The target was a bacterial SpoVG family protein with the sequence: MVVKIVPNDKANPPGKLADAELHFNDGVLDGLKLIGFAVWERRSGSGRNVTFPARQYSVNGERRSFALLRPIADAASQERVRDLVLQAYAEYEETATEAAS

The starting binder was a nanobody (VHH) with the sequence: QLQLQESGPGLVKPSETLSLTCTVSGGPVLTGGYTWGWIRQPPGKGLEWIGHIGRSSLVNYNPSLENRVTISVDTSKNQFSLKLSSVTAADTAVYYCARELLRRGGRKRGPVDYRGQGTLVTVSS

The predicted pose of the binder on its target:
């Protein structure tokens, strides 16, 4: 499984650094990708957050979301995926200071 | 001494998937400060960068090929691989695997410090 980072070079939405995709290369998911991850700058300026692909729904006119990639039992499983995306973004960032032509 | 060796079928039928493996000896793949990539040279043409993978499983692909390219790593075998789908005669080339120095702006190919000898892949009906 590999990570593709798609940077957000726009000012909108505020705080969004990138979209991310998980590309699968073995097992039954081989040749498939999961889209809809995003990397966000935290307002506190300490660290980043990752949002997962989610379904949108409404309750009494209020929008809610429900993550599609969820732990079966152990929340550490979701944290491993979050960490994978953040590490890929850190490597992307390390290399993205100035484009060499 | 780091060494890279390409392996895979030398003949691929049109519309099928080209699949190559690079075996690395003398050091681990996914070492920090490097990316691990594929380059090709069609007959009578210049080198074309295909893409690379970094230490955090981050991939970057040549935009002209990205819809058909998958690069992956197997750390247990110290190998990285290329799959190129839906091949045509235009994909006939000598394919090289390489280690690239990680550089700022390295969403494109960095300088190559080690490269395999290359393997010819012919796409023929």
């Amino acid at each position: 499984m590999v990570v593709k980072i798609v940077p957000n070079d726009k000012a909108n939405p505020p705080g969004k650094l990138a979209d991310a995709e998980l590309h699968f290369n073995d097992g039954v998911l081989d040749g498939l990708k999961l889209i809809g991850f995003a990397v966000w700058e935290r307002r506190s300026g300490s660290g980043r957050n990752v949002t997962f692909p989610a379904r949108q729904y409404s309750v009494n006119g209020e929008r809610r979301s429900f993550a599609l990639l969820r732990p079966i039992a152990d929340a550490a499983s979701q944290e491993r995926v979050r960490d994978l995306v953040l590490q890929a973004y850190a490597e992307y960032e390390e290399t993205a200071t100035e484009a060499a032509s | 001494q780091l060494q890279l060796q390409e392996s895979g079928p030398g003949l691929v039928k049109p519309s099928e998937t080209l699949s190559l493996t690079c075996t690395v000896s003398g050091g681990p793949v996914l070492t920090g400060g490097y990316t691990w990539g594929w380059i090709r040279q069609p007959p009578g043409k210049g080198l074309e960068w295909i893409g690379h993978i970094g230490r955090s499983s981050l991939v970057n692909y040549n935009p002209s090929l990205e819809n058909r390219v998958t690069i992956s790593v197997d750390t247990s075998k110290n190998q990285f691989s290329l799959k190129l789908s839906s091949v045509t005669a235009a994909d006939t080339a000598v394919y090289y695997c390489a280690r690239e120095l990680l550089r700022r702006g390295g969403r494109k190919r960095g300088p190559v410090d080690y490269r395999g000898q290359g393997t010819l892949v012919t796409v023929s009906s």

The site combined the target's N-terminal strand, Val2 to Ile5, with a helical face running from Leu84 to Thr95, where Glu91 and Glu94 supplied negative charge. Residues are numbered sequentially along each chain, without an antibody scheme.

The starting nanobody engaged this site mainly through CDR2. Its Ser57 and Val59 formed backbone hydrogen bonds with target Val3, Leu58 lay between strand and helix, and Arg55 and Ser56 met target Glu91. From CDR3, Leu102 and Arg107 rested against target Thr95 and Tyr92, respectively, while framework residues Glu66, Ser72 and Lys83 reached target Lys4, Asn25 and Asp30. All structures and outcomes described here were computed, and none was measured in an experiment.

The first variant combined Ser56 to Arg with Ser57 to Ala in CDR2 and was a poorer predicted binder than the start. Ser56 had hydrogen-bonded to target Glu91 and packed against it and Gln87, while Ser57 had paired with the target strand. The variant could not be placed reliably on the target, and the effects of its two mutations could not be separated.

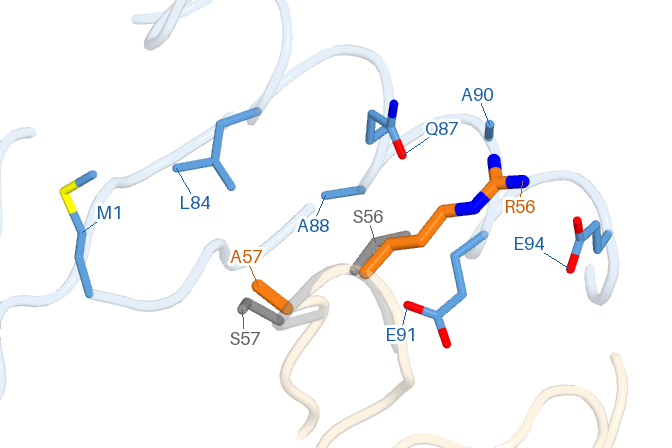
Ser56 to Arg and Ser57 to Ala near target Leu84, Gln87 and Glu91, with old side chains in gray, new ones in orange and target residues in blue. Only one of the repeated predictions is pictured each time, with dashes for its possible hydrogen bonds; the text follows the consensus of the predictions, so the two can differ.

Mutating Leu58 to Ala in CDR2 gave a much poorer predicted binder. The leucine had contacted Ile5 on the target strand and Ala88, Glu91 and Tyr92 on the helix. No dependable binding mode emerged with alanine, whose methyl group was probably too small to span that space.

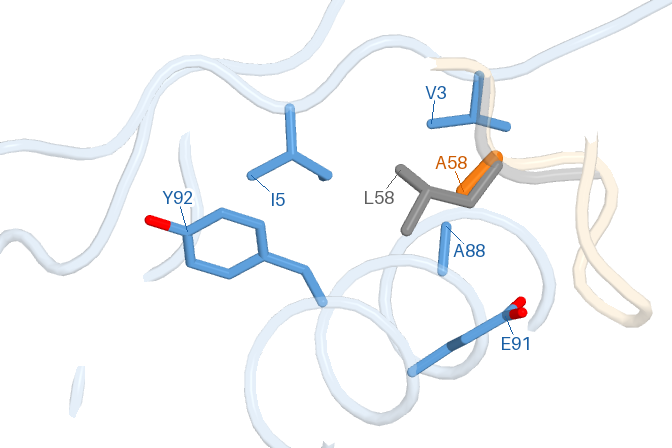
Leu58 to Ala, superimposed on the earlier design's pose, with target Ile5, Ala88, Glu91 and Tyr92.

With Gly54 to Lys, also in CDR2, the nanobody became a poorer predicted binder. Glycine had only grazed target Glu91. A lysine might seem suited to that acidic neighbor, but the modelled complex was uncertain, perhaps because the loop had little room for a side chain there.

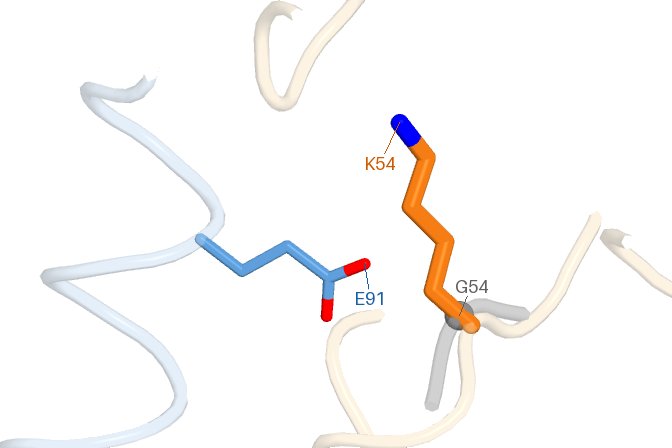
Gly54 to Lys beside target Glu91.

Arg55 to Asp in CDR2, together with Gly106 to Arg in CDR3, produced a poorer predicted binder. Arg55 had contacted target Glu91 and formed a salt bridge with Glu94, whereas Gly106 had scarcely reached Thr95. Placing aspartate near these glutamates may have caused repulsion, although the second mutation and an unresolved binding mode left this unproven.

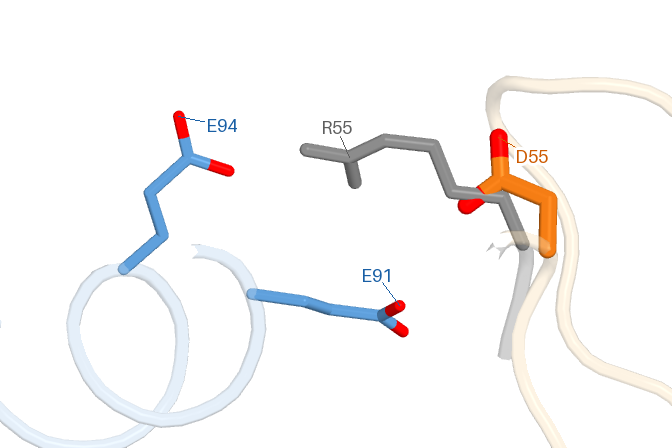
Arg55 to Asp with target Glu91 and Glu94.

The CDR2 variant Ile53 to Trp was a far poorer predicted binder. Isoleucine had made only marginal contact with target Val2, so the old contacts did not explain a loss this large. The bulky indole may have disturbed the loop, but there was no trustworthy complex in which to check.

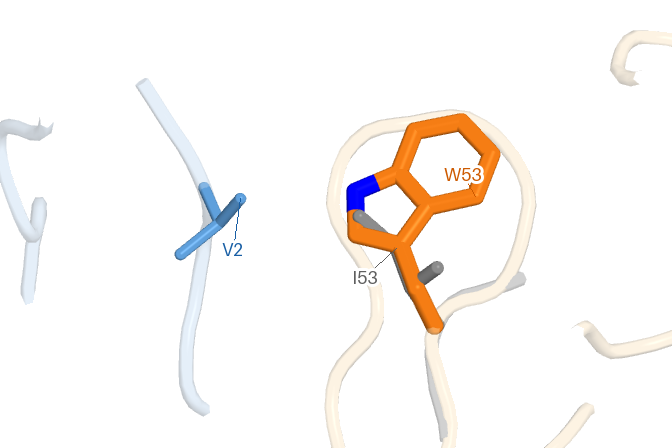
Ile53 to Trp, overlaid on the earlier design's pose, near target Val2.

Changing Ser57 to Leu in CDR2 yielded a much better predicted binder. The backbone hydrogen bond to target Val3 persisted, and the new side chain packed against target Leu84. A larger, nonpolar residue plausibly covered hydrophobic surface that serine had left exposed. Although the salt bridge from framework Lys83 to target Asp30 was lost, this variant became the running best.

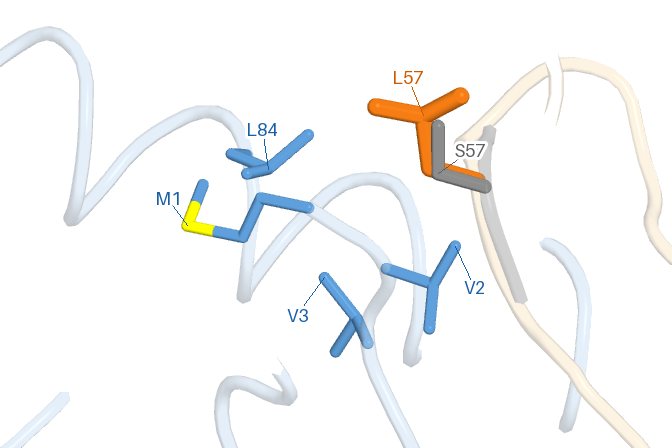
Ser57 to Leu among target Met1, Val2, Val3 and Leu84.

On that background, Tyr61 to Ala in CDR2 made a far poorer predicted binder. The tyrosine had merely brushed target Val2, yet without it the nanobody had no convincing position on the target. Direct contacts did not account for this, and the ring may instead have supported the nanobody's own structure.

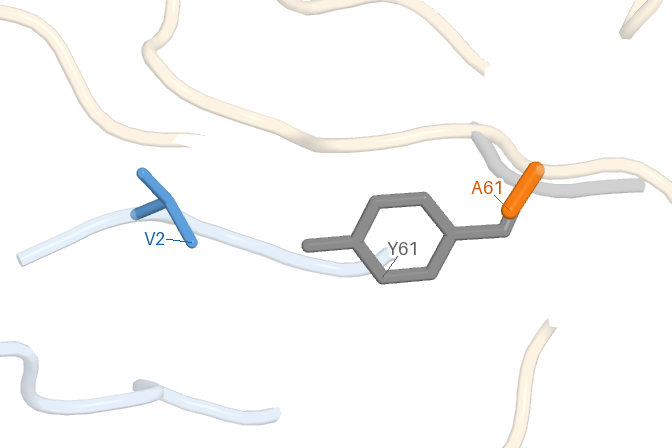
Tyr61 to Ala, placed on the earlier design's pose, near target Val2.

Pairing Leu58 to Phe with Val59 to Ala resulted in a much poorer predicted binder. Leu58 had bridged the target's strand and helix, while Val59 had lain against target Val2 and Lys4 and hydrogen-bonded to the Val3 backbone. Enlarging one side chain while trimming its neighbor may have spoiled the fit of CDR2, though the new arrangement was too uncertain to interpret.

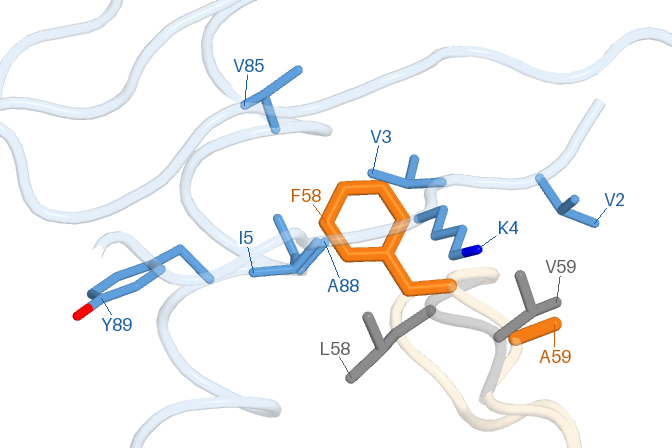
Leu58 to Phe and Val59 to Ala, superimposed on the earlier design's pose, with target Val2 to Ile5, Val85, Ala88 and Tyr89.

In CDR1, Thr35 to Phe gave a better predicted binder. Threonine had hardly reached target Glu91, whereas phenylalanine packed against both Glu91 and Thr95, one helical turn apart. The ring probably filled a gap over the nonpolar portions of these side chains. A hydrogen bond from framework Ser72 to target Asn25 disappeared, but Phe35 joined Leu57 in the running best.

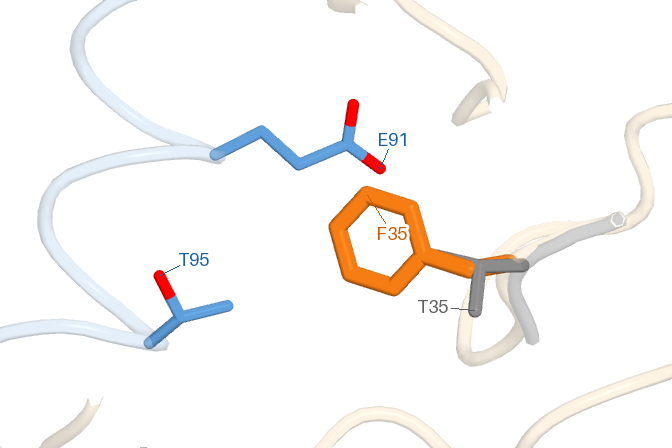
Thr35 to Phe with target Glu91 and Thr95.

A variant carrying Leu102 to Lys and Lys108 to Pro, both in CDR3, was a better predicted binder. In the running best, Leu102 had rested against target Glu94. Lysine packed against Glu91 and formed salt bridges with both glutamates, complementing the acidic helix. Position 108 made no lasting target contact before or after, so Lys102 was the likelier contributor, although proline could have affected the loop's shape. Both mutations were carried forward.

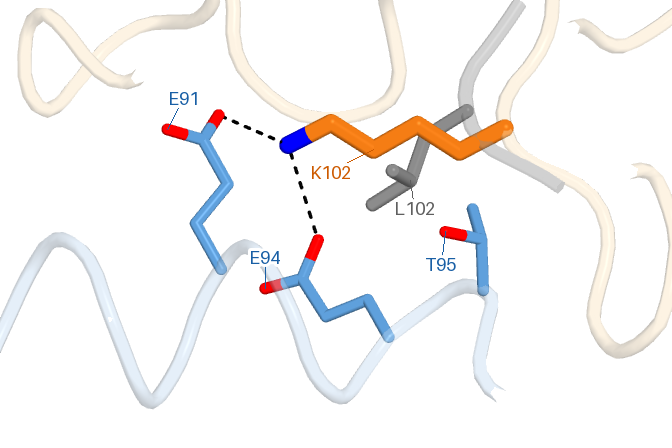
Leu102 to Lys with target Glu91, Glu94 and Thr95.

Introducing Arg55 to Lys along with Leu58 to Phe left the nanobody a poorer predicted binder. Lys55 kept the backbone hydrogen bond to target Glu91, and Phe58 touched the same residues as leucine had. The contacts therefore offered no explanation. A rigid ring may have fitted less well at position 58, but neither mutation was tested alone.

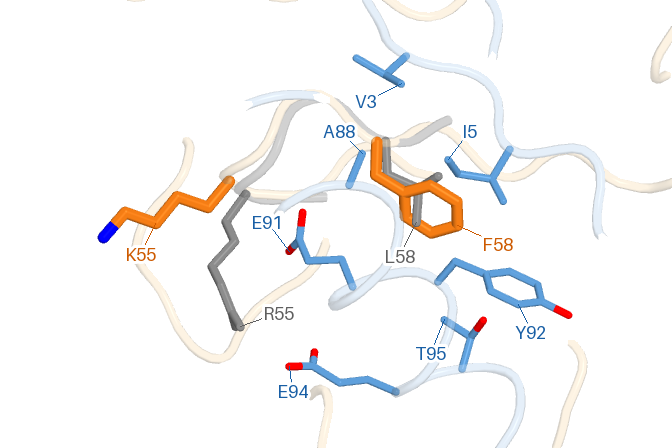
Arg55 to Lys and Leu58 to Phe with target Ile5, Ala88, Glu91, Tyr92 and Glu94.

Leu57 to Tyr made neither a better nor a poorer predicted binder to any clear degree. Both residues formed the backbone hydrogen bond with target Val3, and on this background neither showed steady packing against Leu84. The position appeared to accept either large side chain, so that particular contact was probably not the whole reason for leucine's earlier advantage. The running best retained leucine.

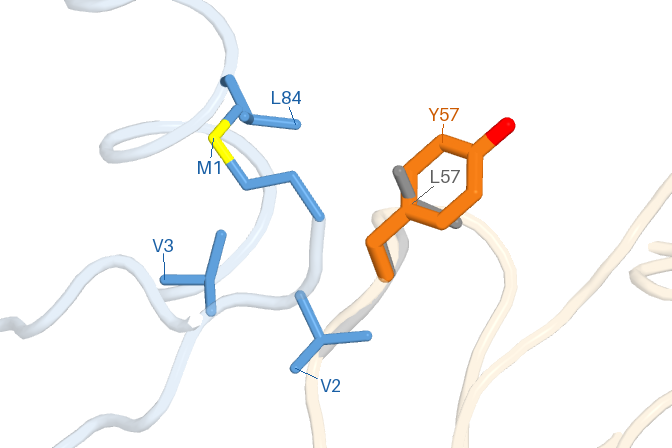
Leu57 to Tyr among target Met1, Val2, Val3 and Leu84.

Exchanging the CDR3 residue Lys102 to Arg produced a poorer predicted binder. Arginine preserved the salt bridge with target Glu94 but lost both the bridge and the packing with Glu91. Positive charge alone thus seemed insufficient, and lysine's compact amino group may have sat between the glutamates more readily than a broad guanidinium group.

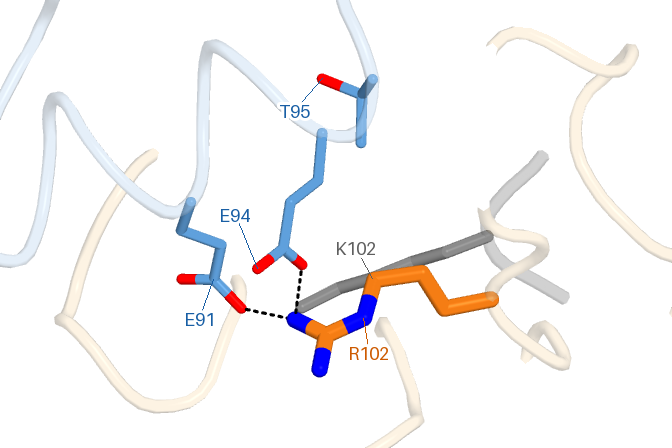
Lys102 to Arg with target Glu91, Glu94 and Thr95.

The mutation Val59 to Trp led to a much poorer predicted binder. Valine had combined backbone pairing to target Val3 with packing against Val2 and Lys4, and no reliable complex was obtained with tryptophan. A small, beta-branched residue suits an extended strand, whereas the indole may have been too large to let the backbones meet.

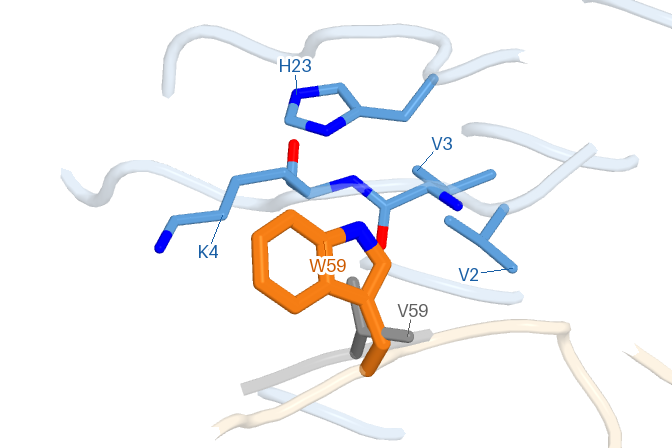
Val59 to Trp with target Val2, Val3, Lys4 and His23.

When Arg55 to His was combined with Leu58 to Gly, the result was a far poorer predicted binder. His55 kept the backbone hydrogen bond to target Glu91 and added further hydrogen bonding and packing there. Gly58, however, only skimmed target Val3, Ala88 and Glu91. Loss of the leucine's packing was the more plausible cause, in keeping with the earlier alanine variant, though histidine could not be excluded.

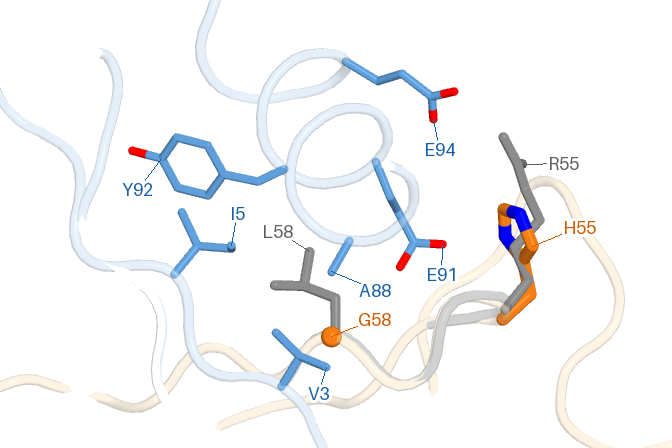
Arg55 to His and Leu58 to Gly with target Val3, Ile5, Ala88, Glu91 and Tyr92.

The Leu58 to Arg variant was a much poorer predicted binder. Arginine reached the same target residues as leucine and added a salt bridge with Glu91, while binder Ile53 gained contact with target Val2. These additions did not explain the result. The cost of burying a charge beside target Ile5 and Ala88 may have outweighed them.

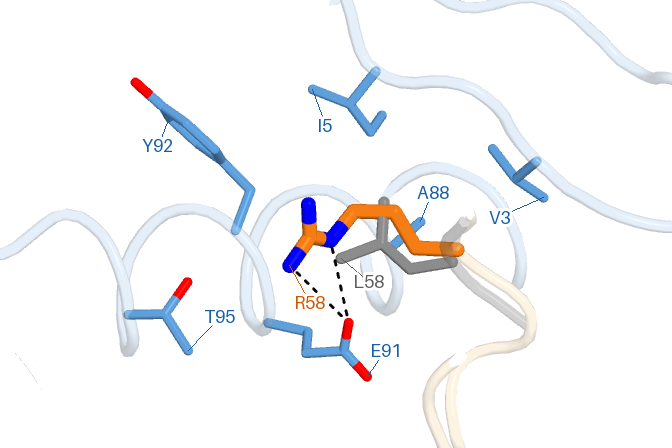
Leu58 to Arg with target Ile5, Ala88, Glu91, Tyr92 and Thr95.

Leu58 to Ala, now made in the current running best, again gave a far poorer predicted binder. This time the contacts could be read: alanine kept target Ala88 but lost Ile5, Glu91 and Tyr92. New packing between binder Ile53 and target Val2 did not compensate, supporting the view that this pocket needed filling.

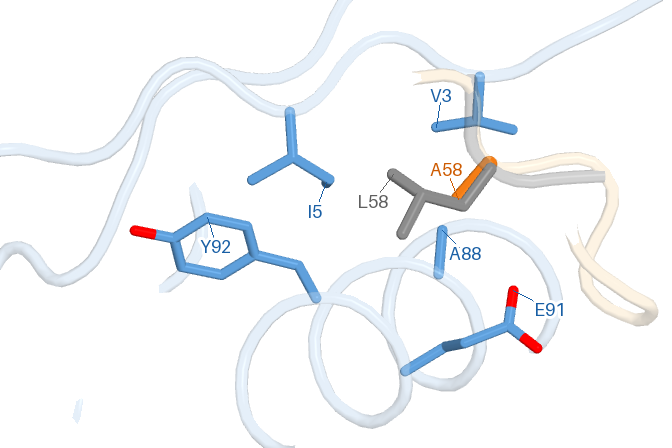
Leu58 to Ala with target Val3, Ile5, Ala88, Glu91 and Tyr92.

Together, Ser56 to Ile in CDR2 and Gly106 to Tyr in CDR3 made a much poorer predicted binder. Ile56 packed against target Gln87, Ala88 and Glu91, but serine's hydrogen bonds to Glu91 were gone, as was the backbone hydrogen bond from binder Arg55. Tyr106 found no stable partner where glycine had grazed target Thr95. Disruption of the polar network around Glu91 was a likely cause, although the mutations were not separated.

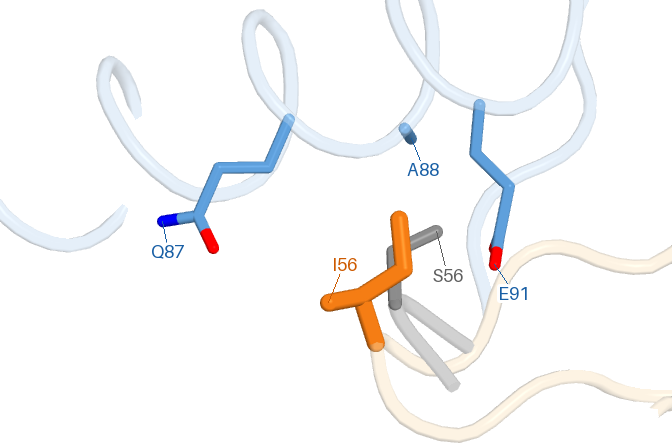
Ser56 to Ile with target Gln87, Ala88 and Glu91.

The best design overall carried Thr35 to Phe, Ser57 to Leu, Leu102 to Lys and Lys108 to Pro. It was a far better predicted binder than the start, with a confidently modelled interface in which CDR3 also contacted target Thr95 through the backbone of Gly105, and Tyr92 and Ala96 through Arg107.

Its sequence was: QLQLQESGPGLVKPSETLSLTCTVSGGPVLTGGYFWGWIRQPPGKGLEWIGHIGRSLLVNYNPSLENRVTISVDTSKNQFSLKLSSVTAADTAVYYCARELKRRGGRPRGPVDYRGQGTLVTVSS

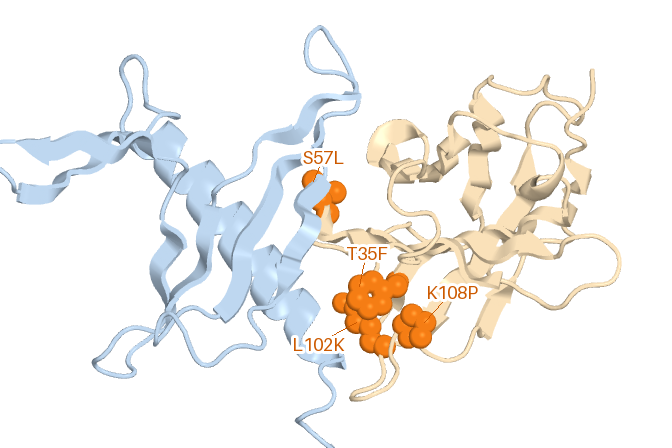
The whole final complex, with the target in pale blue, the binder in pale orange and side chains that differ from the start as orange spheres.

For this target, the predictions favored a binder that paired its CDR2 backbone with the N-terminal strand while fitting closely against the acidic helix. In the binder, that meant a large side chain such as leucine or tyrosine at position 57, leucine at 58 to fill the space between strand and helix, and a compact valine at 59. Around target Glu91, the favored arrangement kept hydrogen bonds from Arg55 and Ser56, placed an aromatic ring at 35, and used lysine in preference to arginine at 102 to bridge Glu91 and Glu94.

The predictions argued against shrinking or charging binder position 58, placing tryptophan at 53 or 59 or lysine at 54, and removing the ring of Tyr61. On the weaker evidence of paired mutations, they also disfavored an acidic residue at 55, a bulky one at 56 and phenylalanine at 58.